Designing a minibinder against a Lentzea acetyltransferase

The target is an acetyltransferase (GNAT) family protein from Lentzea.

Target sequence: MIKRIDLSDDAVLDEVFTVQRLGYAVEAEIIGFDRIPGLLESRDDLRATQHEFLGYYDEEGLAGAIAFVRTESELDICRMFVHPRAHRRGIASQLIDAAGPAERTIVSTGTKNEPALRLYRKHGFVEIGTREVAPGVSITELVRENH

Starting binder sequence: SRREEARELLREFTEALSERDFDRARDVVRRAEEEGLLEEFVEEMEEAVEALKEEYRKRGLSEEEKRALTYMIFFLAYLEEGVSPEEAVDRLAS

Every structure here is computed, and every statement about binding rests on a prediction of the interface, not a measurement.

Problem: What does A51V, in the binder's third helix, do to the starting design?

Solution: Predicted binding is about the same. A51 only grazes target V133, whereas valine rests against V133 and A134. Meanwhile, binder L52 loses its packing on A134 and binder R7 its salt bridge to target E132, so gains and losses may cancel. The mutation is not kept.

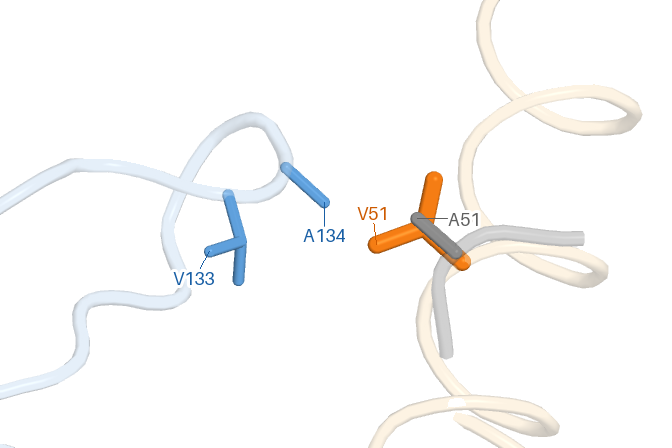
A51V near target V133 and A134, with the old side chain in gray, the new one in orange and target residues in blue. Only one of the repeated predictions is pictured each time, with dashes for its possible hydrogen bonds; a bond that most other predictions lack is treated as absent in the text.

Problem: How does R7T, in the binder's first helix, compare with the starting design?

Solution: It is less likely to bind, by the model. R7 forms a salt bridge with target E132 and lies against P135. Threonine is short and uncharged and probably cannot replace either contact, though the model gives no reliable placement for this candidate. R7 stays.

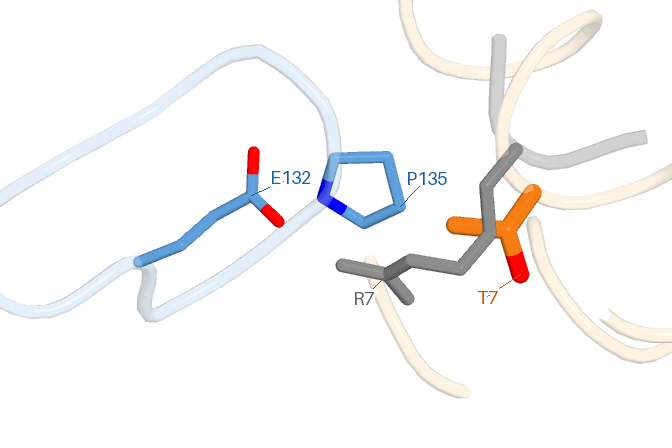
R7T near target E132 and P135.

Problem: What happens when E55Q removes a charge from the binder's third helix?

Solution: The candidate comes out roughly level with the starting design in the prediction. E55 has only marginal contact with target V133 and I139, so its charge may matter little here. The new binding arrangement is uncertain, and E55 is retained.

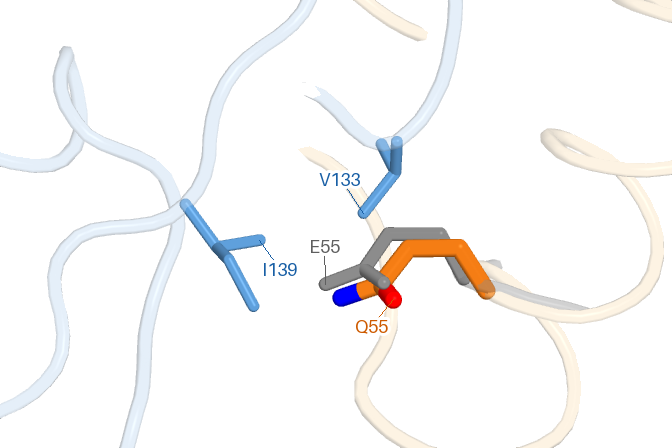
E55Q near target V133 and I139.

Problem: What is the effect of I73F, in the binder's fourth helix?

Solution: The modelled interaction gets stronger. Isoleucine touches only I36 in a target loop, while phenylalanine covers both I36 and P37. The broader ring probably buries more of this nonpolar surface. This candidate becomes the best design so far.

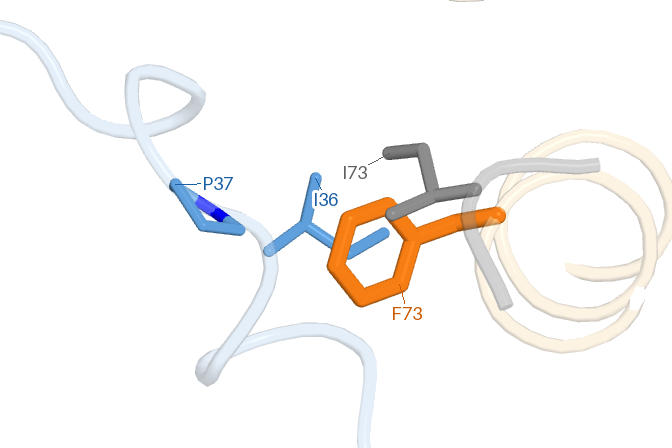
I73F near target I36 and P37.

Problem: With F73 in place, how does the binder respond to R11G/R59E?

Solution: Predicted binding is far weaker. R11, in the first helix, pairs with target E132 and leans on P135, while R59, in the loop after the third helix, meets target T109. Glycine removes the salt bridge and may loosen the helix, and glutamate reverses the charge at 59. With no dependable structure and two mutations at once, neither can be singled out. Both are dropped.

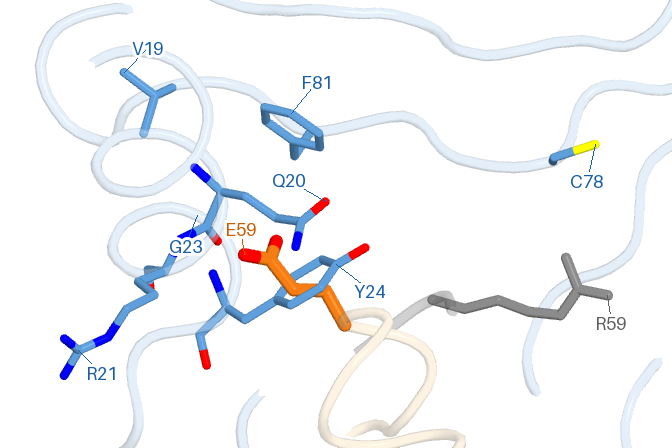
R59E, laid onto the earlier design's pose, near target V19, Q20, R21, G23, Y24, C78 and F81.

Problem: E65D shortens an acidic side chain in the binder's fourth helix by one carbon. What follows?

Solution: The candidate comes out far ahead in the prediction. E65 lies against target V137; aspartate keeps that contact and adds a salt bridge to K112. Elsewhere, binder R57, S62 and T70 gain contacts with target L40, K112 and G32, respectively. The shorter side chain seems to hold the charge where the lysine can meet it. The best design so far now carries E65D/I73F.

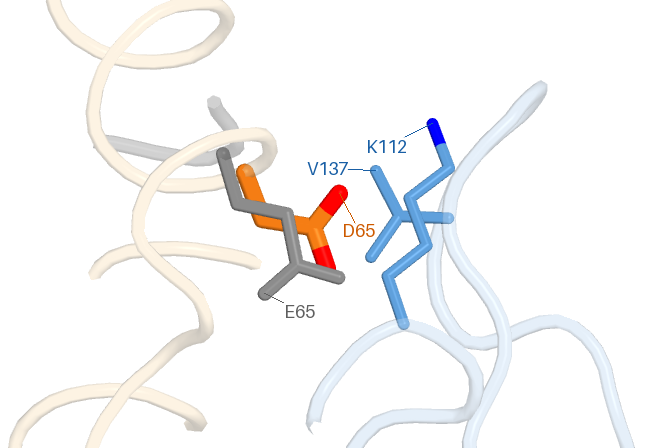
E65D near target K112 and V137.

Problem: What comes of A48W/Y56L, both in the binder's third helix?

Solution: By the model, this candidate is much less likely to bind. Y56 hydrogen-bonds to the backbone of target Y24 and sits among Y24, F33 and L39, while A48 just brushes target A134 and P135. Leucine cannot make that hydrogen bond, and tryptophan may be too bulky for its site. Either could be responsible, and the candidate cannot be placed with confidence. Neither mutation is kept.

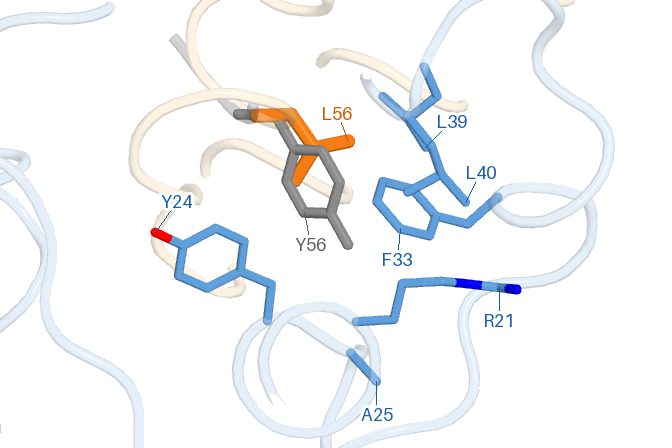
Y56L, laid onto the earlier design's pose, near target R21, Y24, A25, F33, L39 and L40.

Problem: L38F/L69F puts a ring in each of the binder's third and fourth helices. How does it fare?

Solution: Predicted binding is stronger. Position 38 has no lasting contact with the target before or after. L69 touches target I36, whereas F69 settles against L39 and L40, and the binder shifts. Binder R20 gains a salt bridge to target E27, and binder E55 meets target I139. Binder Y56 moves its hydrogen bond from the backbone of target Y24 to that of A25 and leaves F33, while binder K53 loses its bond to the backbone of target P37.

A ring against two leucines is a plausible cause, but neither mutation is tested alone. Both join E65D/I73F in the best design so far.

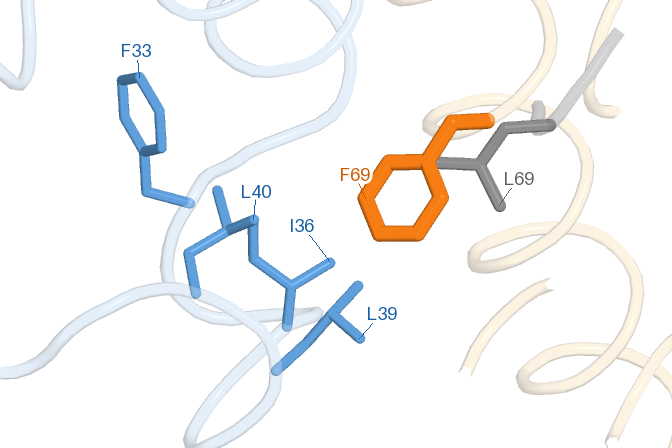
L69F near target F33, I36, L39 and L40.

Problem: Where does R57H/F69N, in the binder's third and fourth helices, leave this design?

Solution: It falls far behind in the prediction. R57 touches target E41; histidine keeps that contact, adds Y24 and R79, and hydrogen-bonds to Y24. N69, however, gives up target L39 and L40 and scarcely reaches P37. The binder shifts, losing the salt bridge from its R20 to target E27 and the bond from its Y56 to target A25. Losing nonpolar packing may outweigh the histidine's gains, though the two effects are not separated. Both mutations are discarded.

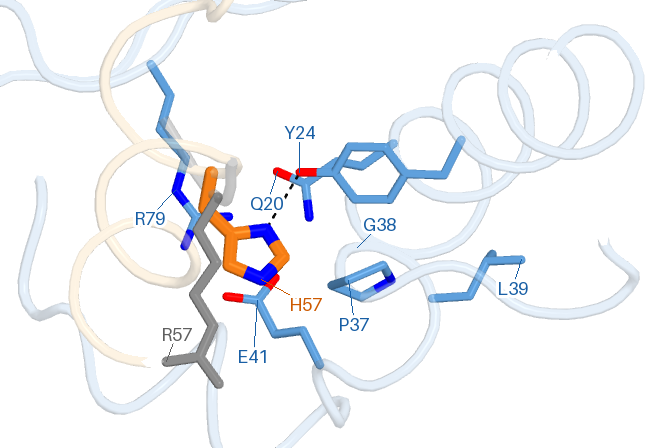
R57H near target Q20, Y24, P37, G38, L39, E41 and R79.

Problem: What does F73L do in the binder's fourth helix?

Solution: The modelled interaction gets much weaker. F73 now rests on target I36 and L39, while leucine only skims L39 and L40. Nearby, binder T70 loses target A28 and binder Y71 loses target E27, although binder F74 picks up G32. Phenylalanine has now outdone both isoleucine and leucine, which suggests that this site needs the ring's size and shape as well as hydrophobicity. F73 stays.

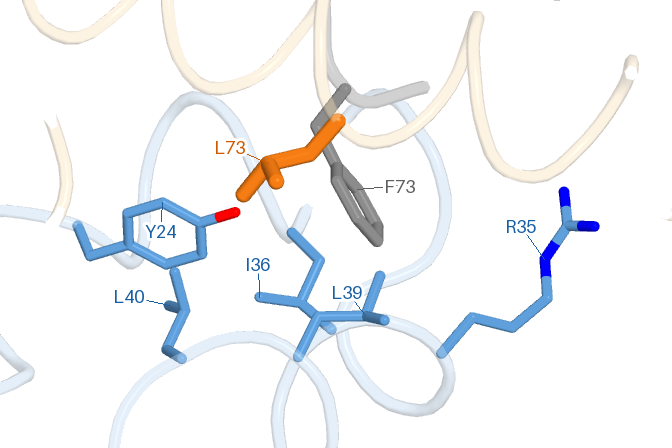
F73L near target Y24, R35, I36, L39 and L40.

Problem: L61I swaps one isomer for another in the loop between the binder's third and fourth helices. What is the result?

Solution: Binding is predicted to be far weaker. Both residues only graze target G110, N113 and I139, and leucine also V137, so their own contacts do not explain so large a change. Branching nearer the backbone may reshape the loop: binder Y56 and R59 both lose target Y24, and Y56 loses its bond to A25. New contacts, including a salt bridge from binder E55 to target R131, apparently do not compensate. L61 is retained.

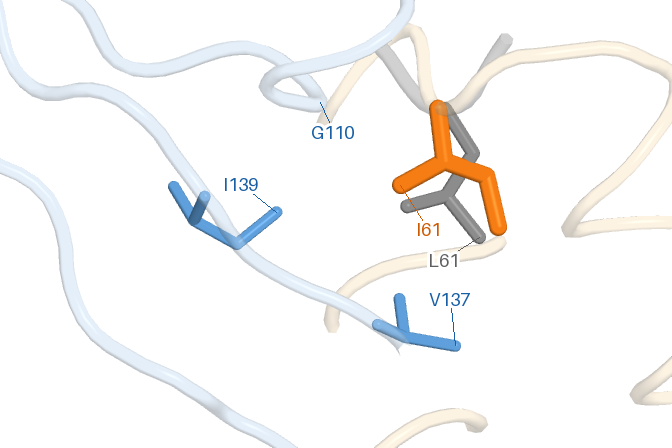
L61I near target G110, V137 and I139.

Problem: How does Y56G, in the binder's third helix, compare with the best design so far?

Solution: It is far less likely to bind, by the model. Tyrosine lies against target Y24 and L40 and hydrogen-bonds to the backbone of A25, while glycine holds no consistent contact. The binder shifts, and although its K53 and R57 find backbone bonds at target P37 and G38, its R20 loses the salt bridge to target E27. The tyrosine probably anchors this helix, which glycine may also destabilize. Y56 stays.

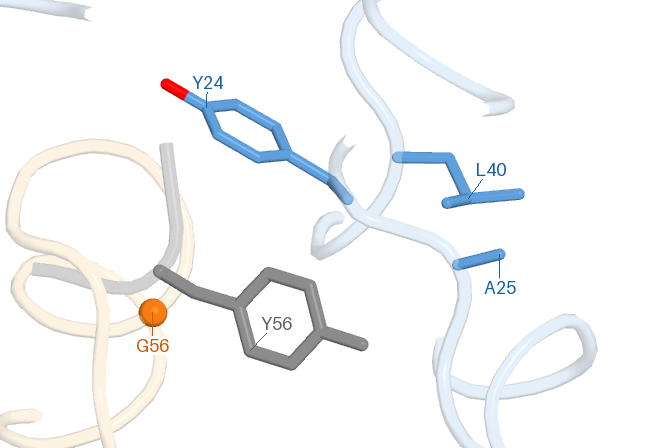
Y56G near target Y24, A25 and L40.

Problem: What if D65E restores the original glutamate in the binder's fourth helix?

Solution: The candidate comes out far behind in the prediction. D65 pairs with target K112 and touches V137, and with glutamate the model finds no trustworthy arrangement. This agrees with the earlier comparison at this position and suggests that length matters as well as charge. D65 is kept.

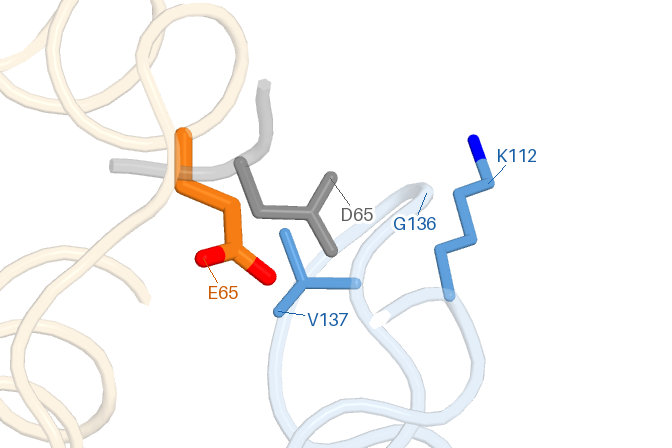
D65E near target K112, G136 and V137.

Problem: K53E reverses a charge in the binder's third helix. What happens?

Solution: Predicted binding weakens sharply. K53 hardly meets target G38, whereas glutamate lies against L39. Elsewhere, binder Y56 and K66 lose their hydrogen bonds to the backbone of target A25 and G23, and binder R59 leaves target F81. A carboxylate may sit poorly beside this largely nonpolar loop and disturb its neighbours, but the local contacts do not settle the cause. K53 stays.

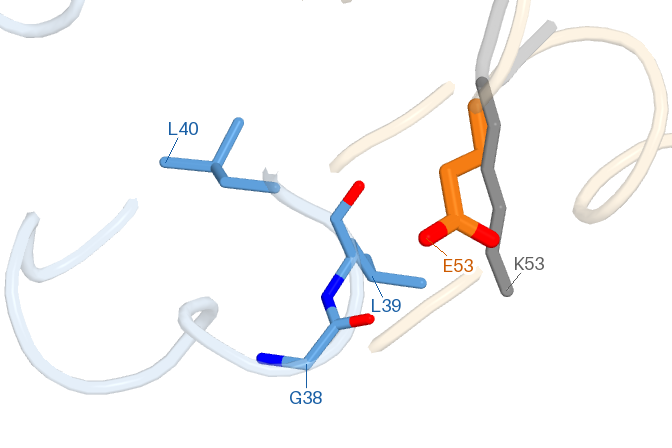
K53E near target G38, L39 and L40.

Problem: What is the outcome of L52K/K58G, both in the binder's third helix?

Solution: The modelled interaction is much weaker. L52 nestles against target A134 and V137, and K58 lightly touches target C78, R79, M80 and S108. Lysine at 52 would bring a charge to a nonpolar patch, and glycine at 58 could fray the helix end. No reliable structure is available to tell these apart, and both mutations are dropped.

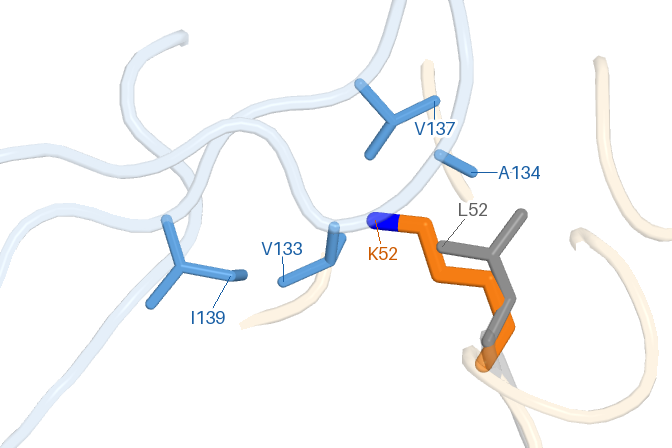
L52K, laid onto the earlier design's pose, near target V133, A134, V137 and I139.

Problem: How does the binder fare with K58E alone?

Solution: The model makes it much less likely to bind. Glutamate replaces the lysine's faint contacts with a salt bridge to target R79, and binder R20 gains one to target E29. Yet binder R59 leaves target Y24 and F81 and ends up near the like charge of R131, while binder Y56 loses its bond to target A25. The new pairings seem to cost more around them than they provide. K58 is retained.

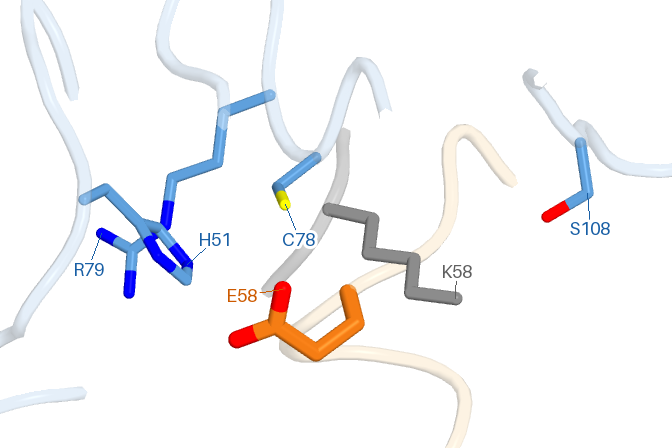
K58E near target H51, C78, R79 and S108.

The best design overall is L38F/E65D/L69F/I73F. Its predicted binding is far stronger than that of the starting design, and its interface is modelled with confidence.

Final binder sequence: SRREEARELLREFTEALSERDFDRARDVVRRAEEEGLFEEFVEEMEEAVEALKEEYRKRGLSEEDKRAFTYMFFFLAYLEEGVSPEEAVDRLAS

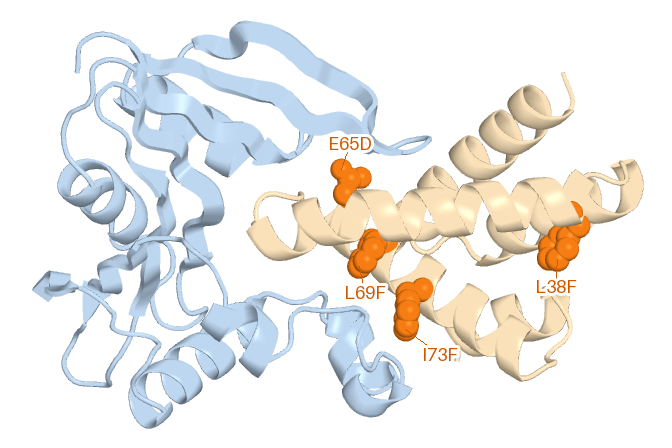
The final complex, with the target in pale blue, the binder in pale orange and the side chains of L38F/E65D/L69F/I73F as orange spheres.

Against this target, the predictions favor aromatic side chains on the nonpolar surface formed by target Y24, I36, L39 and L40. That means phenylalanine at binder positions 69 and 73, and tyrosine at 56, where it also hydrogen-bonds to the target backbone. The evidence for F69 comes only from paired mutations, and the role of the accompanying F38 is unresolved. Binder L52 supplies a nonpolar side chain for a second patch, at target A134 and V137.

Around these patches, the predictions favor well-placed charges: aspartate at binder 65 for target K112, and arginines at binder 7 and 11 for target E132. In the final model, binder R20 and R67 also pair with target E27, and the backbone of binder G60 hydrogen-bonds to target T109, G110 and N113.

They disfavor shrinking the aromatic residues, lengthening D65, putting isoleucine at binder 61, or turning binder K53 or K58 into glutamate. Even a new salt bridge can accompany weaker predicted binding when the contacts around binder Y56 and R59 are lost.